Engineer: The target is a putative RNA polymerase ECF-type sigma factor from Bacteroides, or possibly one domain of it: MNRSIEYESLFNTVYRTYKTTFLRFAFTYVHDYTVAADLTADAFSDFWEKNLLCSEKEAASYILTSIKNKCLNHLKHQRVVDTASISLTEYQKWELHARINQLESCDPTDFFSNEIRQIINETLQSLPARTRQIFIMSRFDGKSYSEIATATNISVKGVEFHISKALKAFRISLKDYFPFLFLFFPFSH

The starting design is a 64-residue minibinder: SPNMSKEDRIAAELLGQIFKALYDDDKERAKELLEKLGPRVDKISPSMYRLYNDAKVIYQIFFG

Predicted starting complex, target first:
Amino acid sequence: MNRSIEYESLFNTVYRTYKTTFLRFAFTYVHDYTVAADLTADAFSDFWEKNLLCSEKEAASYILTSIKNKCLNHLKHQRVVDTASISLTEYQKWELHARINQLESCDPTDFFSNEIRQIINETLQSLPARTRQIFIMSRFDGKSYSEIATATNISVKGVEFHISKALKAFRISLKDYFPFLFLFFPFSH
Amino acid sequence: SPNMSKEDRIAAELLGQIFKALYDDDKERAKELLEKLGPRVDKISPSMYRLYNDAKVIYQIFFG
Repeated sequence: MNRSIEYESLFNTVYRTYKTTFLRFAFTYVHDYTVAADLTADAFSDFWEKNLLCSEKEAASYILTSIKNKCLNHLKHQRVVDTASISLTEYQKWELHARINQLESCDPTDFFSNEIRQIINETLQSLPARTRQIFIMSRFDGKSYSEIATATNISVKGVEFHISKALKAFRISLKDYFPFLFLFFPFSH
Repeated sequence: SPNMSKEDRIAAELLGQIFKALYDDDKERAKELLEKLGPRVDKISPSMYRLYNDAKVIYQIFFG
């Protein structure tokens, strides 16, 4: 096993950067944290054994494709086993087929868009109610700080304070996610 | 990816650069790239269009 320092550095970087996002991707389809963790770990292990020096973007693409295929194989195997054992209700069989179909047609772009939208909504809900109201008026309703100050009966400086608080929250929540996006594209198929 | 359309490949590359600019707080670069992508959006997949809109929403959140 003649691995370069560059390959070890590549692997460690990709692992730290993508492990959590890839685990969430796997869980979305297999609905079992233990299975998702095992399949994700297997995909990283397979990449490690390949000893393939490439860009960070290429490594992430390889590993995500491997995870998708492992999740598909797991779900398809589960379908065969469950059919033979008669262990699932009709709803459970339908739901498993839906997950297989979704994953077979999966465009990673949709997963990332859903993650972004969830982060934005969660950040908004984490804000104090007045801060959230003022931020929405500014960023989504297009109101000036003066208009907001009048509507909410506070000073313009008070509006600025609320906007600043909201921006800090959004920068924290979104900036932790951005590296996956700009290092990950284009990764369809 | 061999199954992406040409326009989707172009959009994906631009979106990667847009998210990098947003991460770097580079308003002018993000704006320039969004303006470059905007004329192409009638030719991209619905999934790519949704991510383009997400990028625009994040731009609006950060920079007003």

Where does it sit?

Analyst: Its first and third helices lie against a mostly helical site, where hydrophobic target residues such as I116, F140, F178 and F182 are bordered by D110, R117, R171 and K175. Here, residues numbered above 100 are the target's, and the rest are the binder's. All structures and changes in binding are computed, not measured.

Engineer: What happens with R to A at position 50 and I to A at position 61?

Analyst: That mutant is predicted to diminish binding sharply. In helix 3, R50 loses its salt bridge to D110. I61 nestles among I120, F135, F140 and F170, whereas alanine keeps only F135 and the backbone hydrogen bond to R139. Emptying that pocket is probably costly, though the effects aren't separable.

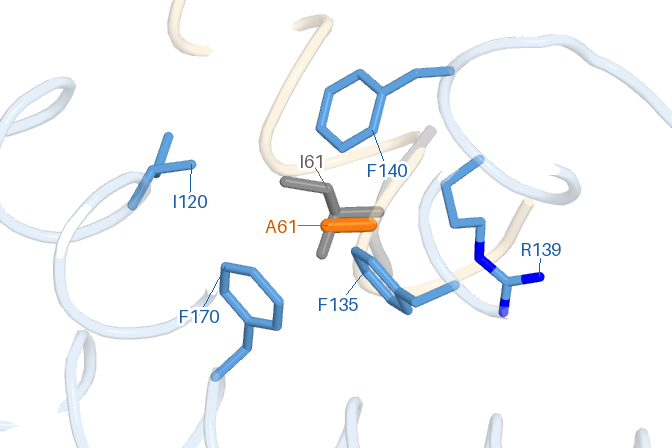
I to A at position 61 beside the target's I120, F135, F140 and F170, with the old side chain gray, the new one orange and target residues blue. Here and below, any dashes link polar atoms that lie close in one sampled model; the description keeps to bonds found in a majority of the models.

Engineer: And G to L at position 16 with Q to K at position 60?

Analyst: Together they are predicted to boost binding, and this becomes the running best. In helix 1, glycine hardly reaches F182 and F185, while leucine rests against both rings. In helix 3, K60 keeps the backbone hydrogen bond to R139 and adds packing there. Either gain in buried surface could help.

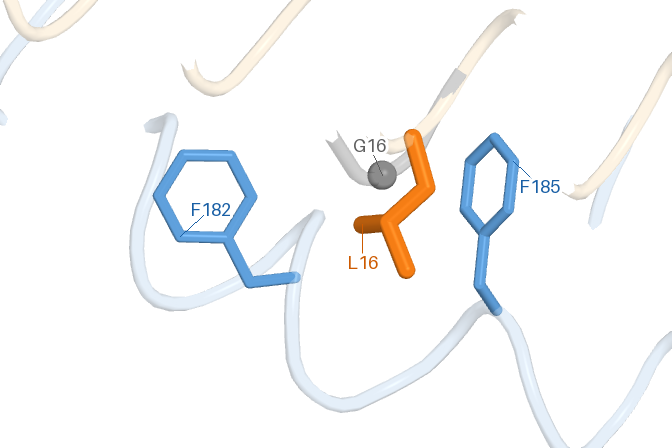
G to L at position 16, with the target's F182 and F185.

Engineer: How about S to M at position 1 and R to K at position 50?

Analyst: The prediction is diminished binding. At the binder's tip, S1 hydrogen-bonds to H189, and methionine trades that for contact with P108 and S188. Lysine preserves the salt bridge to D110, but F19, Y23 and L51 each lose some packing, which may contribute.

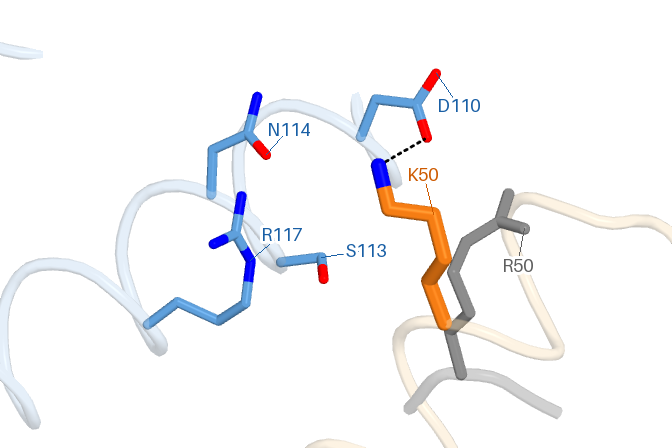
R to K at position 50, near the target's D110 and R117.

Engineer: What about M to F at position 48 and F to L at position 62?

Analyst: This pair is predicted to diminish binding. F48 gains contact with F185, but L62 gives up the ring's packing against R171, L174 and K175, retaining just a backbone hydrogen bond to R171. Leucine may be too small for that end of helix 3.

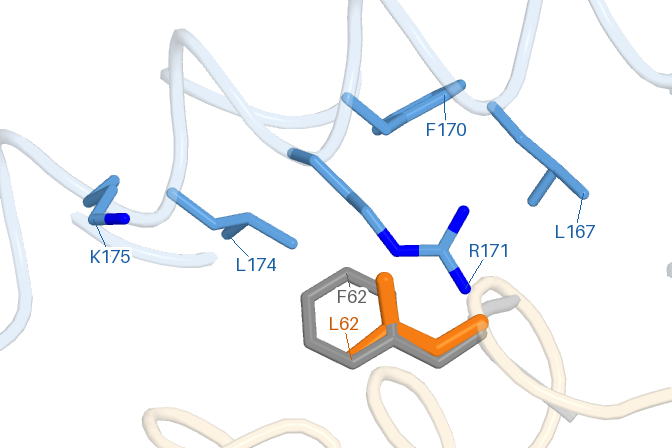
F to L at position 62, with the target's R171, L174 and K175.

Engineer: Suppose we take V to Y at position 57 and F to E at position 63?

Analyst: Predicted binding diminishes greatly. Tyrosine adds I120 to valine's contact with F140, and position 63 only grazes the target either way. In helix 1, however, F19 loses I116, L22 loses F178, and Y23 loses its backbone hydrogen bond to K175. The bulkier residue might disturb how the helices sit.

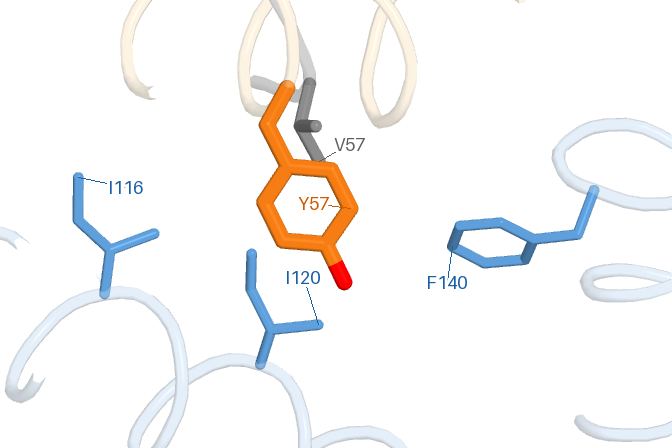
V to Y at position 57, with the target's I116, I120 and F140.

Engineer: What do L to M at position 51 and F to Y at position 62 do?

Analyst: They are predicted to diminish binding substantially. M51, in helix 3, keeps leucine's neighbors: T109, F112, S113 and F185. Y62 loses the packing on K175 and the backbone hydrogen bond to R171, and Y23 also lets go of K175. The added hydroxyl may fit poorly there.

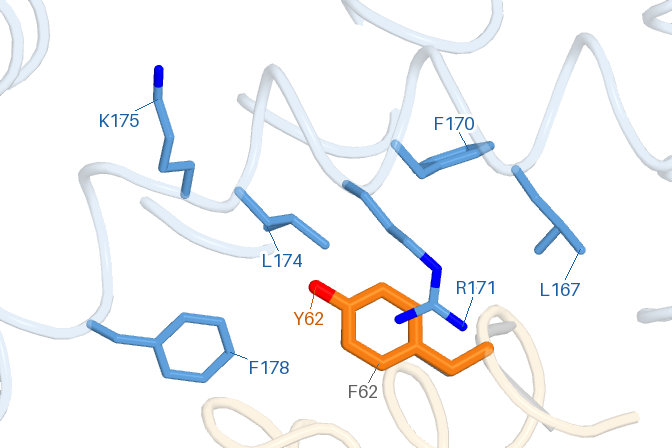
F to Y at position 62, beside the target's R171, L174 and K175.

Engineer: And L to Y at position 22 with L to E at position 51?

Analyst: Binding is predicted to diminish steeply. Y22, in helix 1, loses leucine's contact with F178, while E51 abandons the patch around F112 and F185, and the binder shifts position. A carboxylate is costly to bury among aromatic rings, a plausible cause.

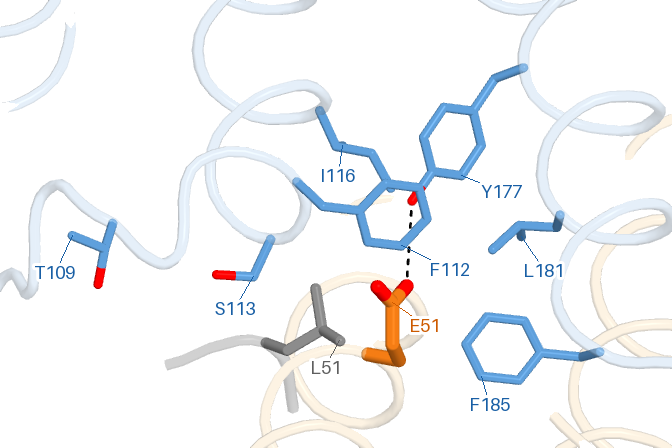
L to E at position 51, with the target's T109, F112, S113 and F185.

Engineer: How does P to K at position 39 with D to I at position 54 fare?

Analyst: It is predicted to boost binding and becomes the running best. Position 39, in helix 2, has no lasting target contact either way. In helix 3, isoleucine gives up aspartate's hydrogen bond to S113 and salt bridge to R117 but still packs against S113 and I116, and L51 gains a backbone hydrogen bond to S113. A nonpolar residue may suit I116 better, though K39 could help indirectly.

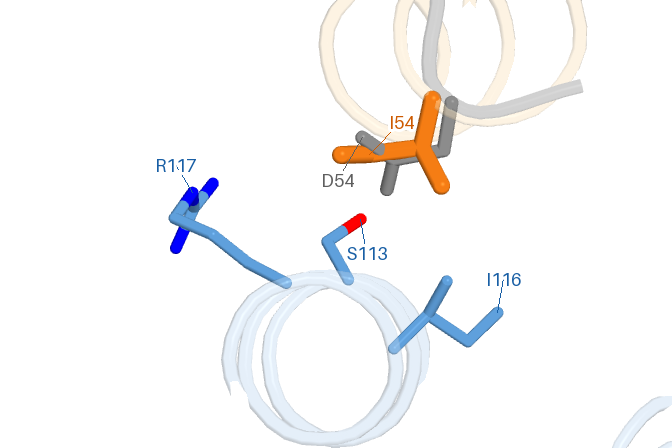
D to I at position 54, with the target's S113, I116 and R117.

Engineer: From there, what of I to V at position 54 and F to L at position 63?

Analyst: That is predicted to diminish binding severely. No reliable bound arrangement emerges, so there are no new contacts to explain it. I54 leans on S113 and I116 while F63 only brushes the target, but either substitution could be responsible.

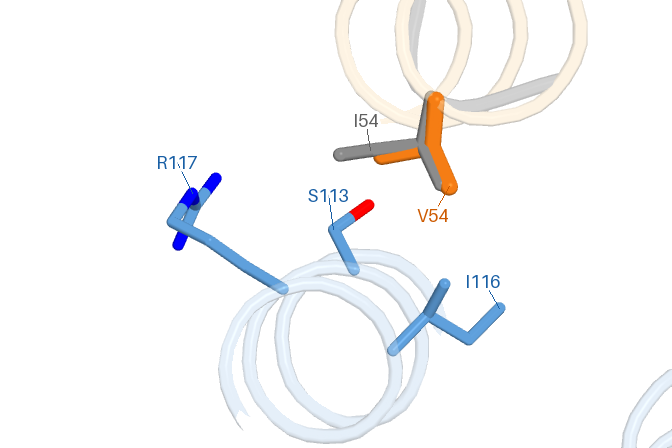
I to V at position 54, overlaid on the earlier design's pose, with the target's S113, I116 and R117.

Engineer: What about M to Q at position 4 and D to Y at position 25?

Analyst: These loop substitutions are predicted to diminish binding considerably. Q4 loses methionine's contact with H189. Y25 still lies against R171 but cannot form aspartate's salt bridges to R171 and K175, and Y23 loses its hold on K175.

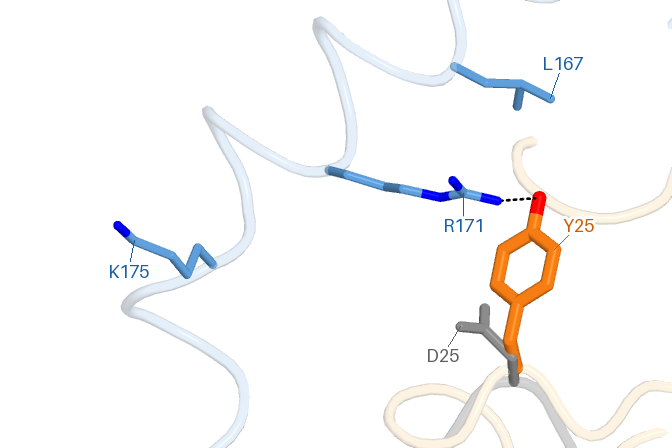
D to Y at position 25, with the target's R171 and K175.

Engineer: And M to H at position 4 with D to V at position 25?

Analyst: Predicted binding again diminishes markedly. H4 loses H189, and V25 scarcely reaches R171, with both salt bridges gone. This basic patch seems to favor an acidic partner, although both mutants also replace M4.

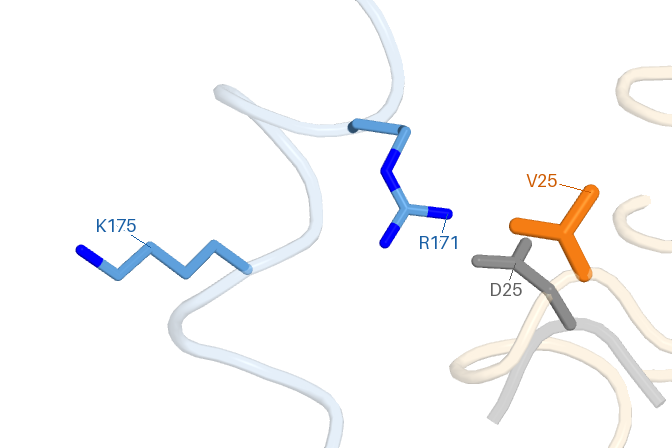
V replacing D at position 25, with the target's R171 and K175.

Engineer: What comes of S to A at position 47 and L to A at position 51?

Analyst: They are predicted to diminish binding heavily. In helix 3, A47 loses serine's hydrogen bond to D107 and packing on T109. A51 retains only F185, leaving T109, F112 and S113. That end of the helix probably has too little left to grip with.

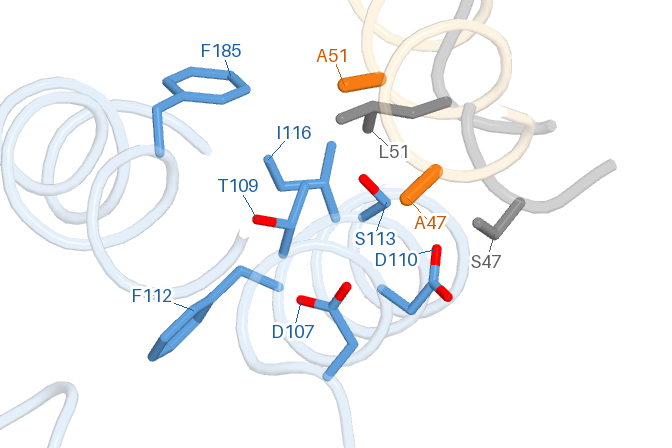
L to A at position 51 and S to A at position 47, with the target's D107, T109, F112 and F185.

Engineer: How about R to E at position 50 and I to V at position 58?

Analyst: The mutant is predicted to boost binding, making it the running best. Position 50 switches its salt bridge from D110 to R117, and I54 gains packing on R117. Further along helix 3, V58 keeps L174 but loses I116 and F178. Glutamate may supply the partner R117 lacks once D54 is gone, though neither substitution is tested alone.

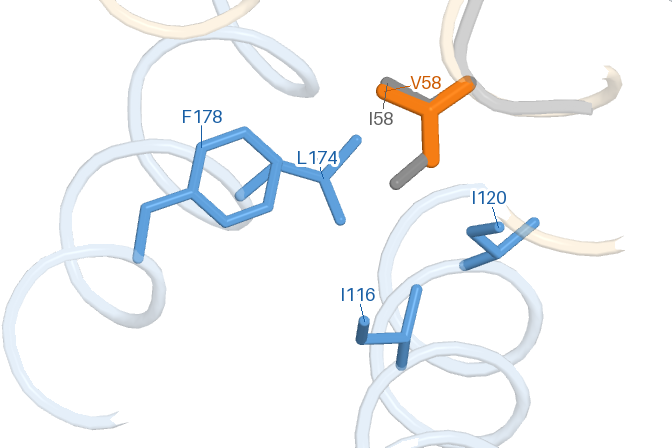
I to V at position 58, with the target's I116, L174 and F178.

Engineer: And E to P at position 50 with L to W at position 51?

Analyst: Those are predicted to diminish binding strongly. Proline removes the salt bridge to R117 and tends to distort helices. Tryptophan reaches I116 and L181 but loses F112, while F19 moves from I116 and F178 toward F182 and F185, suggesting crowding.

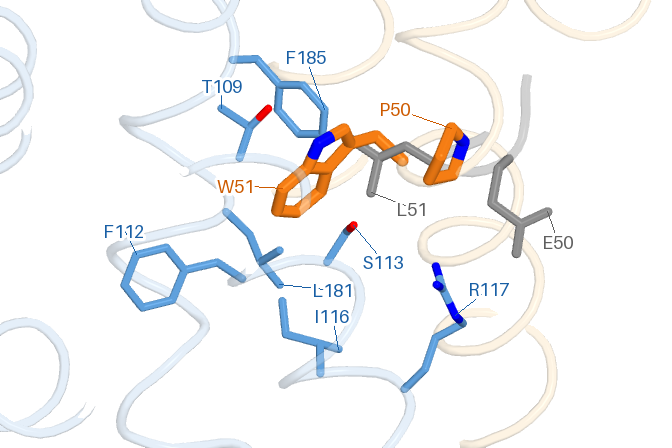
L to W at position 51 and E to P at position 50, with the target's F112, I116, R117 and L181.

Engineer: What happens with F to L at position 19 and E to H at position 50?

Analyst: Binding is predicted to diminish drastically, and no dependable complex is found. In the running best, F19 spans I116, F178 and L181, and E50 pairs with R117. A smaller side chain and a lost charge could each matter, but contacts cannot settle it.

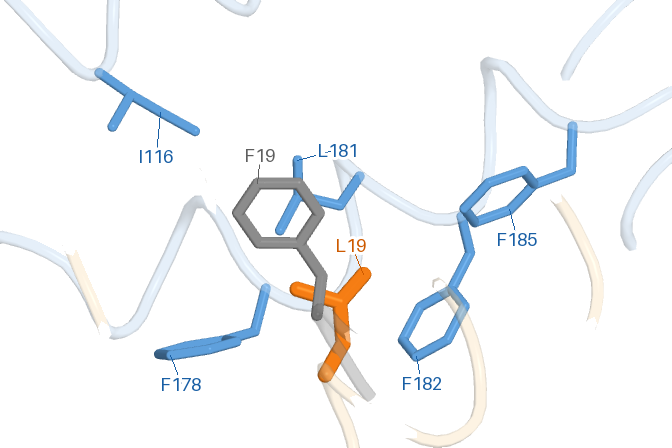
F to L at position 19, with the target's I116, F178 and L181.

Engineer: And M to G at position 4 with F to Y at position 62?

Analyst: The pair is predicted to diminish binding. Position 4 now has no stable contact as either residue. Y62 loses packing on F170 and K175 and the backbone hydrogen bond to R171, and D25 loses its salt bridge to K175. This again points toward the hydroxyl, without isolating it.

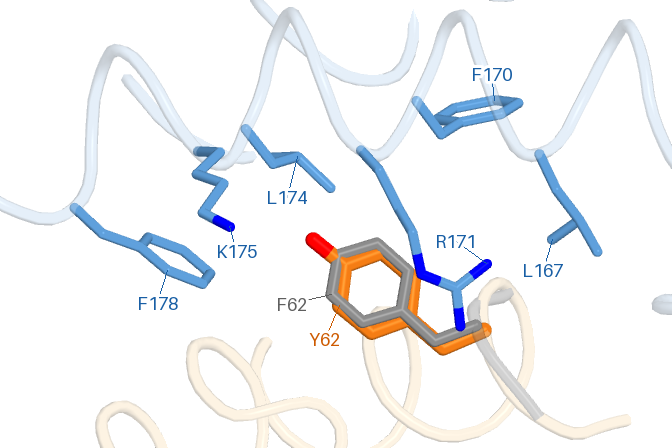
F to Y at position 62, with the target's F170, R171, L174 and K175.

Engineer: Which design is best overall?

Analyst: The one carrying L16, K39, E50, I54, V58 and K60, with a confidently modelled interface and far stronger predicted binding than the start: SPNMSKEDRIAAELLLQIFKALYDDDKERAKELLEKLGKRVDKISPSMYELYNIAKVVYKIFFG

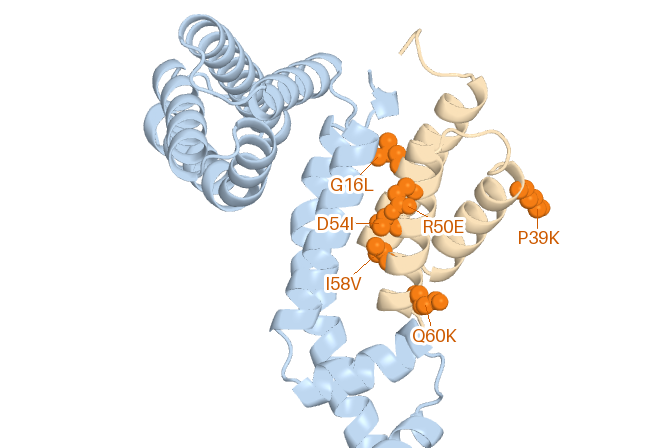
The final complex, with the target pale blue, the binder pale orange and side chains that differ from the start as orange spheres.

Engineer: So what does this target want from a binder?

Analyst: The predictions favor a hydrophobic face with matched charges at its edges, bearing in mind that every substitution comes paired with another. On helix 1, that means leucine at 16 against F182, phenylalanine at 19 across I116, F178 and L181, and tyrosine at 23 against K175 and F178. On helix 3, they favor leucine at 51 by F112, isoleucine at 54 by I116, compact valines at 57 and 58, isoleucine at 61 in the F135 pocket, and phenylalanine at 62 by L174. Around these, S47 offers a hydrogen bond, K60 packs against R139, and acidic residues at 25 and 50 face R171 with K175, and R117, respectively.

The predictions argue against shrinking 19, 51, 54, 61 or 62, adding bulk at 51 or 57, and putting a charge at 51, a hydroxyl on the ring at 62 or a proline at 50. They also disfavor giving up either acidic residue.